Ranked variants of a nanobody against a Kyanoviridae glutaredoxin

The surface covered by the binder ran along a strand of a Kyanoviridae glutaredoxin and onto the neighbouring loops and helices. It was rich in acidic residues, with tyrosine and valine among them.

Target sequence: MEIKAFTTRGCKYCGHLKELFDRADVTYEEVVVSERETDYNMEVFKQQYPEVIGFPHVIIDGESVGGLVEVAKLFLEKGLVSAKKK

Starting nanobody (VHH, 124 residues): EVQLVESGGGVVQPGGSLRLSCAASGFDLRYYAMYWYRQAAGIERELIASISSLGSTDYADSVKGRFTISRDNSENTMYLQMNSLRAEDTGLYYCVKRSTIIKGNRGRKLIHHWGQGTLVTVSS

Co-folded model of the target and the binder:
Amino acid sequence: MEIKAFTTRGCKYCGHLKELFDRADVTYEEVVVSERETDYNMEVFKQQYPEVIGFPHVIIDGESVGGLVEVAKLFLEKGLVSAKKK
Amino acid sequence: EVQLVESGGGVVQPGGSLRLSCAASGFDLRYYAMYWYRQAAGIERELIASISSLGSTDYADSVKGRFTISRDNSENTMYLQMNSLRAEDTGLYYCVKRSTIIKGNRGRKLIHHWGQGTLVTVSS
Repeated sequence: MEIKAFTTRGCKYCGHLKELFDRADVTYEEVVVSERETDYNMEVFKQQYPEVIGFPHVIIDGESVGGLVEVAKLFLEKGLVSAKKK
Repeated sequence: EVQLVESGGGVVQPGGSLRLSCAASGFDLRYYAMYWYRQAAGIERELIASISSLGSTDYADSVKGRFTISRDNSENTMYLQMNSLRAEDTGLYYCVKRSTIIKGNRGRKLIHHWGQGTLVTVSS
């Protein structure tokens, strides 16, 4: 399973996504959408993913899954994480 | 799987030119800064050129003005145009991708992916 997450500086839910992936014992590649015009930035990201409105945005095995909520649902369905119990 | 395949090396006379290619697979080139390194015999690898995802470039002083890094995102390929070649440019040339890999809350690693290298020989 190949996971790529697009993030931004100041991304509110990116810490939660990192925790979700930690609970599932998976690794992922982070791609930062930079504020600098000389780097991979929001304008380029929007050209590639015009329907995406927020961060983080997650790609699994080449397919857009969505943000934190969508990934959490998928991981619950696949049994990679469980409903929270101690 | 990330793969980088360099090509275009060969034997050239001083003052000559070569164009190196780096064909990338397993990732989309447009998201990443890319790098050229070279290694002469018995010497550590030297970073000689970099290009950001949007085309901003930087060069080692030893090649500035003679070498030009470029990218073609539609072909997932990076290039190095080498002009005014000198004997000291002889070496094995590598393209490099960096990946930021996250594992858990604490695990953040910068991983370098190297090609096999392509040999450039500037014979006097």

Structures and outcomes were computed, not measured, with each swap's effect inferred from how the predicted interface was rated. Numbering ran sequentially along each chain, without an antibody scheme. Every swap was in the binder, and each mutant was made from and compared with the parent, the best design up to that point.

The T100Y mutant, in CDR3, brought no predicted gain and no loss. Neither it nor the starting design could be placed reliably on the target, so there were no contacts to compare. The starting design remained the parent.

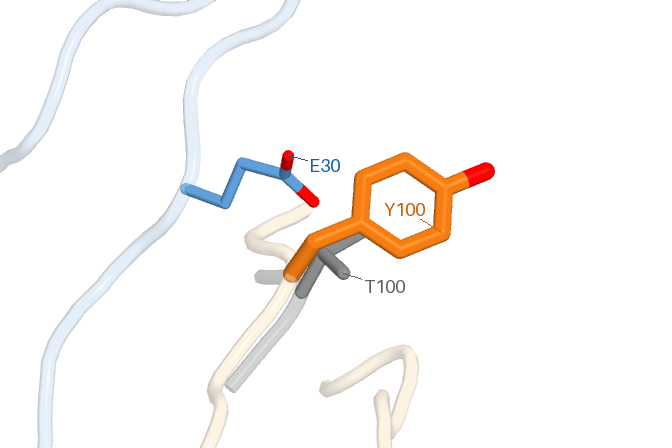
T100Y near target E30, with the old side chain in gray, the new one in orange and target residues in blue. Here and below, any dashes link polar atoms that lie close in one sampled model; the discussion ignores those that don't recur across predictions.

Binding was examined for K103R, also in CDR3, and the result was a predicted gain over the parent. The binder now had a defined pose: R103 lay against target Y28 and E30, made a backbone-to-backbone hydrogen bond with Y28 and formed a salt bridge with E30. Lysine carries the same charge, so arginine's longer reach and broad, flat tip may have made the difference. This mutant became the parent.

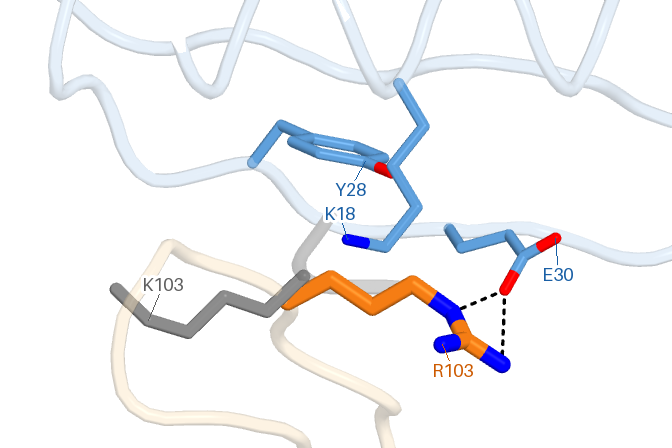
K103R with target K18, Y28 and E30, the old binder laid onto the new pose.

With L54G in CDR2 and G104S in CDR3, the modelled interaction gained strength. L54 had rested on target E37, E43 and V44, whereas G54 only grazed N41 and V44. G104 had brushed target D22, V26 and T27, and S104 settled against T27. Elsewhere, binder S53 gained a hydrogen bond to the backbone of target N41, and binder R98 gained packing on target T38 and a bond to its backbone. Binder S52 left T38, and binder N105 lost its bond to the backbone of target D22. Neither swap could be credited alone, and both were carried forward.

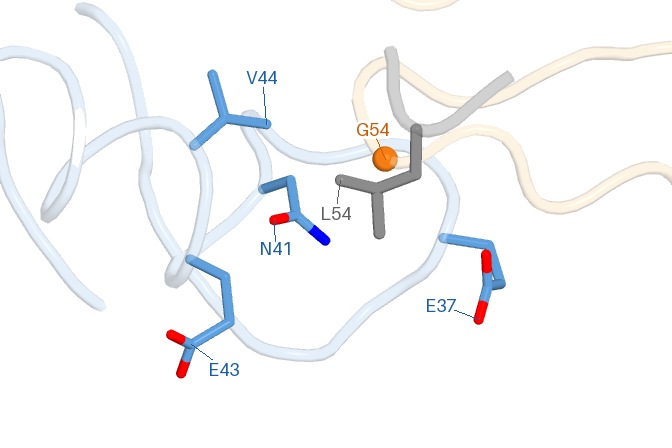
L54G with target E37, N41, E43 and V44.

Modelling G54S with T100I suggested far poorer predicted binding. In the parent, G54 had skimmed target N41 and V44 and T100 had leaned on target E29, but the mutant had no reliable pose. Lost glycine flexibility or a bulkier, nonpolar neighbour for E29 could have been responsible. The pair was dropped.

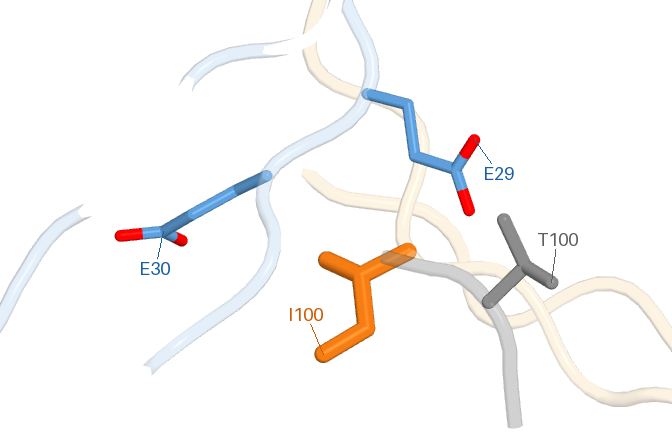
T100I with target E29 and E30.

K109V in CDR3 was expected to leave affinity about intact. Neither lysine nor valine made steady contact with the target, which fitted a position outside the interface. The parent kept K109.

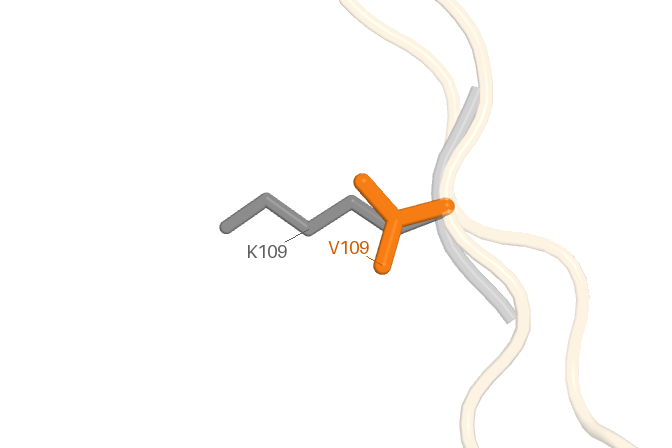
K109V, with no target residue close enough to be drawn.

The R103I mutant was a drop, predicted to bind far worse. Arginine had supplied the salt bridge to target E30 and the packing and backbone bond with Y28, and with isoleucine the binder could no longer be placed. Isoleucine is uncharged, shorter and branched near the backbone, and this swap alone could not say which mattered.

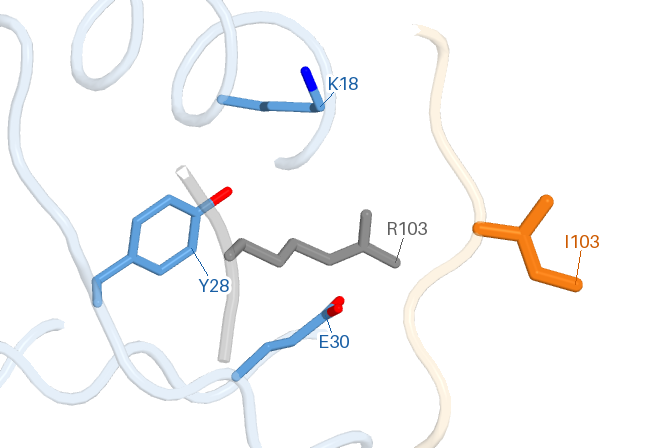
R103I laid onto the parent's pose, with target K18, Y28 and E30.

For S56F in CDR2 with R106H in CDR3, the result was a large loss in predicted binding. S56 had hydrogen-bonded to target E37, R106 had lightly touched target D25, and the mutant's pose was uncertain. Phenylalanine has no hydroxyl and histidine is mostly neutral, so either might have suited these acidic neighbours less well. Neither was kept.

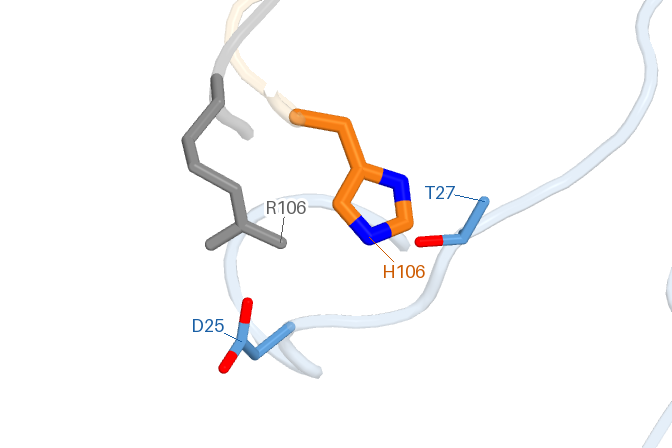
R106H laid onto the parent's pose, with target D25 and T27.

The interaction made by the S99R, R103M mutant was computed to gain strength over the parent. Position 99 had no steady target contact before or after. M103 kept the packing and backbone bond with target Y28, gave up E30 and lay against K18. The contacts of binder R98 with target T38 disappeared, as did the bond from binder S53 to the backbone of target N41. The salt bridge thus appeared dispensable, at least alongside R99, whose charge may have helped at a distance. This mutant became the parent.

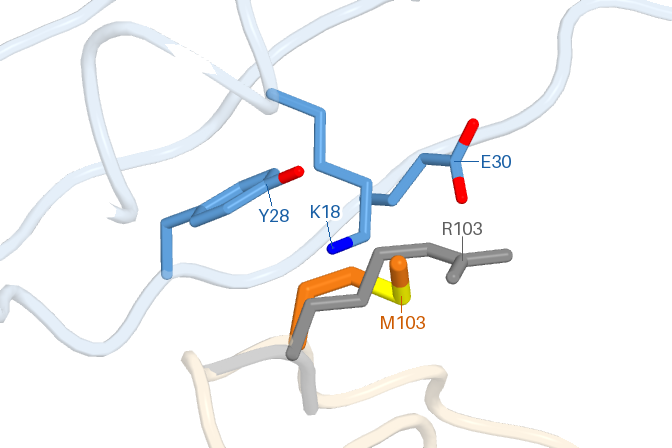
R103M with target K18, Y28 and E30.

Evaluating S53K with S56K suggested that predicted binding fell steeply. S53 had hydrogen-bonded to target N41 and S56 had just reached target E37, while the double lysine mutant found no dependable pose. Positive charge might seem apt beside an acidic loop, but the long side chains may not have fitted. Both serines stayed.

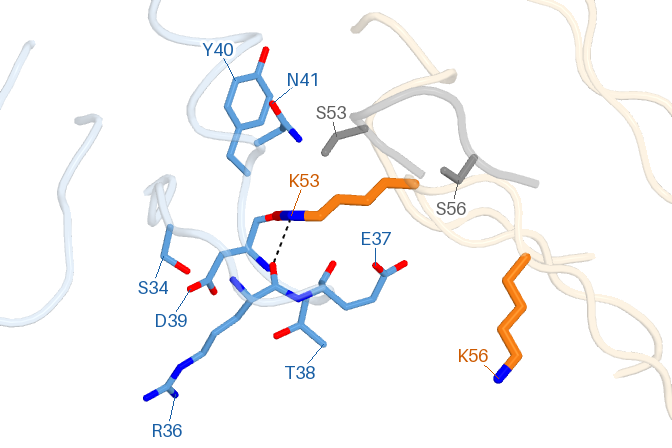
S53K and S56K with target residues including E37, T38, D39 and N41.

S53M was expected to lower affinity sharply. This mutant still had a pose, with M53 pressed against target Y40, N41 and V44 in place of serine's hydrogen bond to N41. The added packing apparently did not make up for losing a small polar residue, and the swap was discarded.

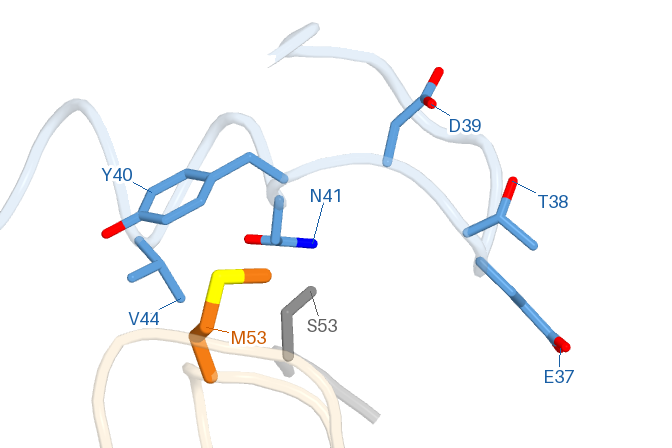
S53M with target residues including Y40, N41 and V44.

The Y31R mutant, in CDR1, was a drop, modelled as binding far worse. Y31 had nestled against target Y40, V44 and Q48, and arginine left the binder without a trustworthy placement. A flexible, charged chain was probably a poor substitute for a ring on this uncharged patch.

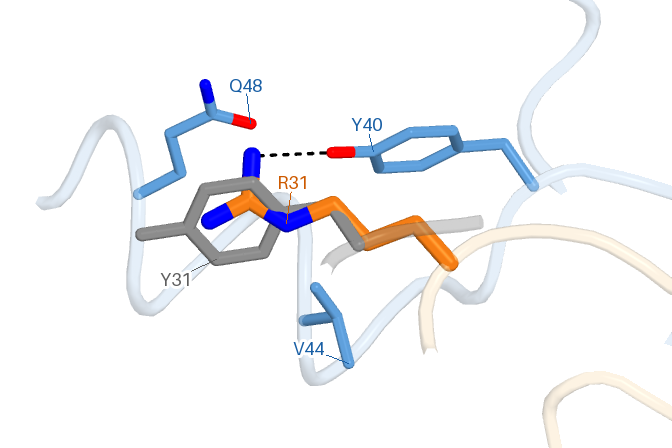
Y31R with target Y40, V44 and Q48.

Binding was examined for S52A with I101L, and the prediction was a large loss. S52 had sat against target E37, and I101 had both packed against target E30 and paired with its backbone. No clear pose survived. Though conservative, the swaps removed a hydroxyl and a strand-favoring beta branch, either of which might have mattered. The parent stood.

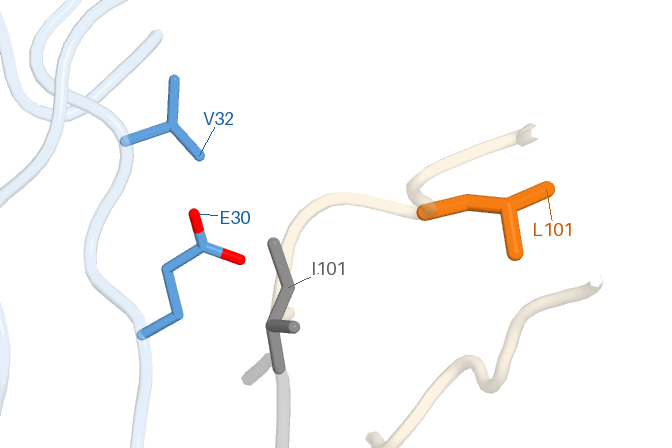
I101L laid onto the parent's pose, with target E30 and V32.

With Y31I and M103T, the computed interaction lost much of its strength, and the pose shifted. I31 held target Y40 but not V44 or Q48, and T103 merely grazed target T27 instead of engaging K18 and Y28. Binder T100 came off target E29, binder I101 lost its backbone bond with target E30, and binder Y32 traded packing on target Y40 for a hydrogen bond to E29. New contacts from binder R30 to target V44 and from binder S53 to the backbone of target N41 evidently did not compensate. The pair was dropped.

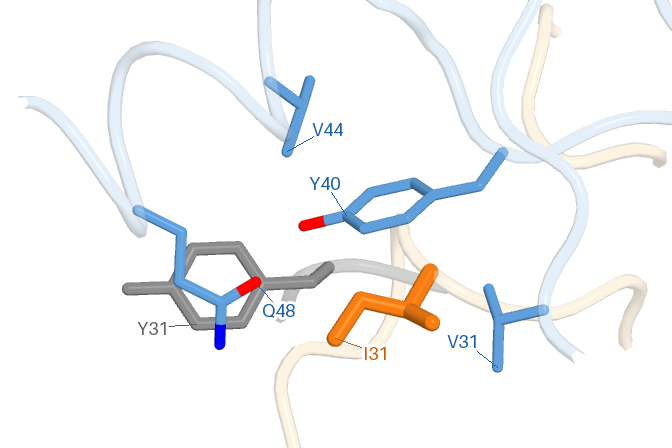
Y31I with target V31, Y40, V44 and Q48.

Modelling I102V with N105G suggested far poorer predicted binding. I102 had leaned on target E29, and N105 had rested on target D22 while hydrogen-bonding to D25. The mutant could not be placed with confidence. Both swaps trimmed side chains that touched the target, a plausible cause, and neither was kept.

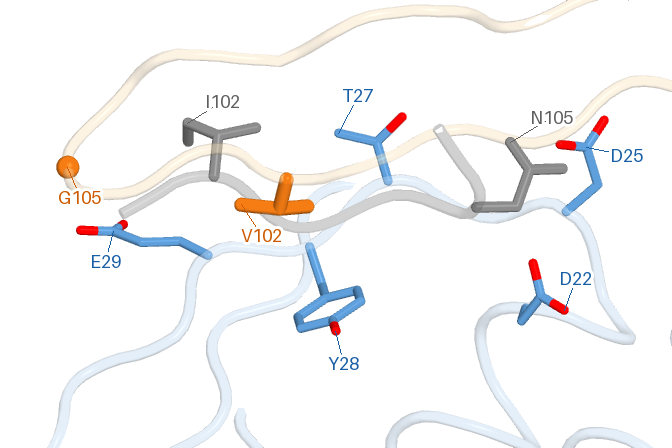
I102V and N105G with target D22, D25, T27, Y28 and E29.

S52Y with M103F was expected to lower affinity greatly. S52 had met target E37 and M103 had met target K18 and Y28, but the mutant had no settled pose. A rigid ring may have been too bulky at either site. The parent was unchanged.

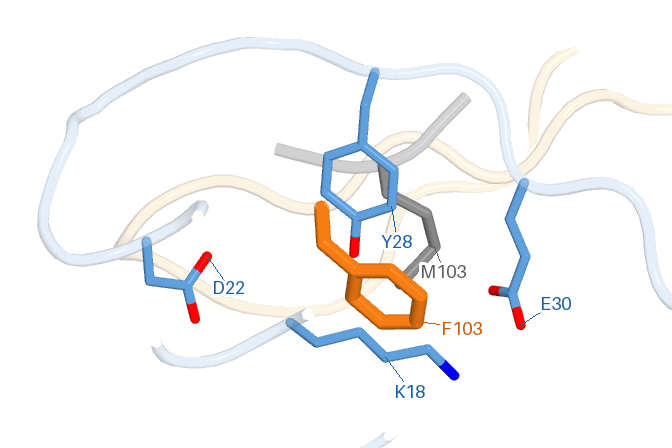
M103F with target K18, D22, Y28 and E30.

The G55S, S56L mutant was a drop, predicted to bind far worse and lacking a reliable pose. Both original residues had only brushed target E37, so the contacts did not explain the size of the loss. The CDR2 turn may have needed glycine's flexibility or a small polar residue at 56.

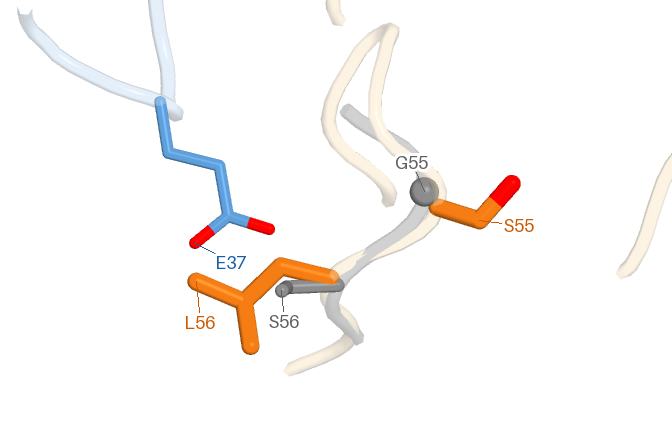
G55S and S56L laid onto the parent's pose, with target E37.

For Y31N, the result was a large loss in computed binding. The contacts of Y31 with target Y40, V44 and Q48 gave way to an uncertain pose. Taken with the arginine and isoleucine mutants, this suggested that the patch favored a broad aromatic side chain. Y31 stayed.

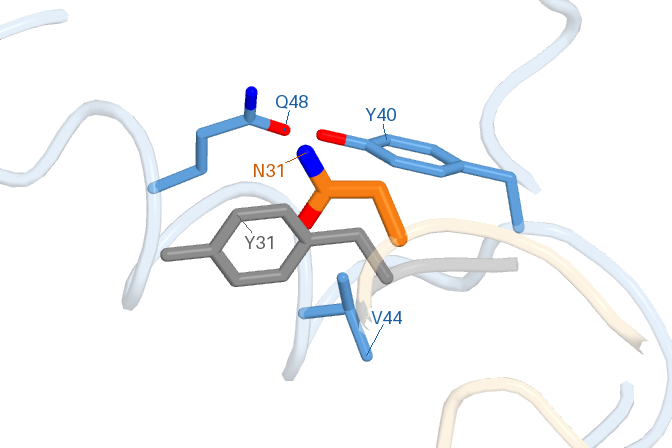
Y31N laid onto the parent's pose, with target Y40, V44 and Q48.

The interaction made by G54L was predicted to gain strength over the parent. Glycine had hardly reached target E37 and V44, whereas leucine lay against E37 and N41, probably filling space left open. This restored the starting residue, and hinted that the earlier gain from L54G with G104S had come despite the glycine, though the backgrounds differed. The mutant became the parent.

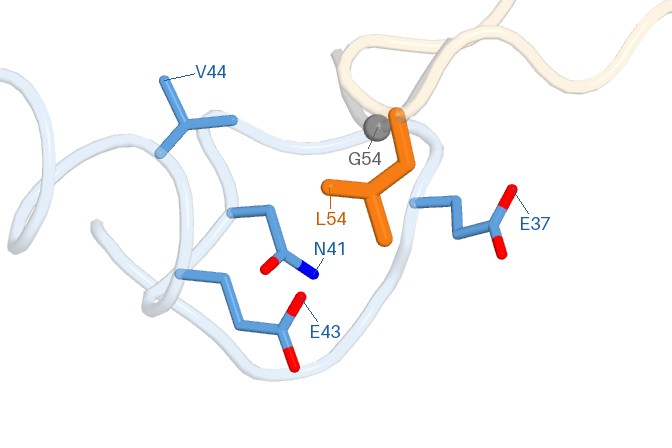
G54L with target E37, N41, E43 and V44.

Evaluating S53D with I101E pointed to a large fall in predicted binding. In this parent, S53 had hydrogen-bonded to the backbone of target E37 and D39, and I101 had kept its packing and backbone pairing with target E30. The mutant had no credible pose, plausibly because both swaps set negative charge beside acidic residues. It was dropped.

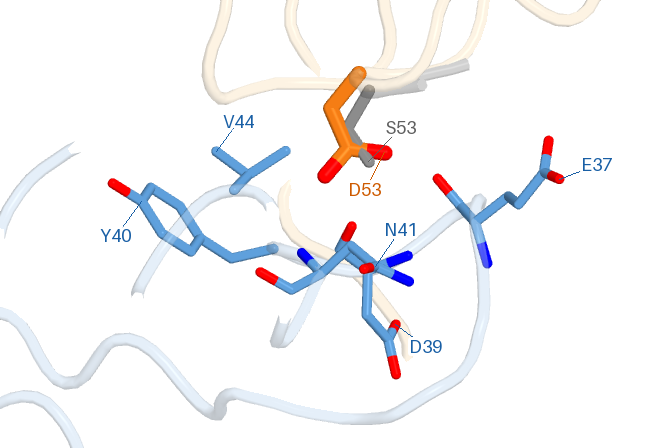
S53D laid onto the parent's pose, with target E37, D39, Y40, N41 and V44.

The best design overall was the G54L mutant, which differed from the start by S99R, K103M and G104S. It was predicted to bind far better than the start, with a confidently modelled interface.

Final sequence: EVQLVESGGGVVQPGGSLRLSCAASGFDLRYYAMYWYRQAAGIERELIASISSLGSTDYADSVKGRFTISRDNSENTMYLQMNSLRAEDTGLYYCVKRRTIIMSNRGRKLIHHWGQGTLVTVSS

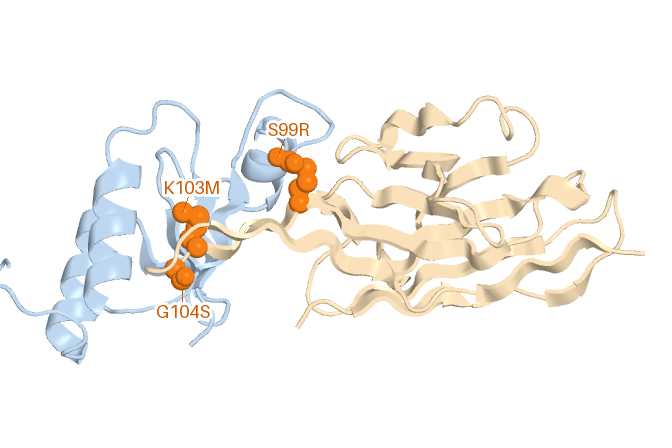
The whole final complex, with the target in pale blue, the binder in pale orange and side chains that differ from the start as orange spheres.

The predictions favored a CDR3 laid along the target's strand, with backbone hydrogen bonds from binder I101 to target E30 and from binder M103 to target Y28. Around these, binder T100 and I102 covered target E29, the small S104 met target T27, and the polar N105 engaged target D22 and D25. Position 103 did best with methionine or arginine, both long and flexible, although lysine showed that length was not enough. Isoleucine fared badly there, as did pairs containing threonine or phenylalanine.

In CDR1, they favored tyrosine at 31 over target Y40, V44 and Q48, with binder Y32 also on Y40. In CDR2, they favored small hydrogen-bonding serines at 52 and 53 against the target loop around E37 and D39, leucine at 54 for packing, and the small G55 and S56 left in place.

The predictions argued against bulk at those serines, losing the ring at 31, trimming CDR3's contact residues and adding acidic side chains at the interface, though much of that evidence came from paired swaps. Positive charge was no general remedy either: even on this acidic surface, fit and backbone pairing appeared to count for more.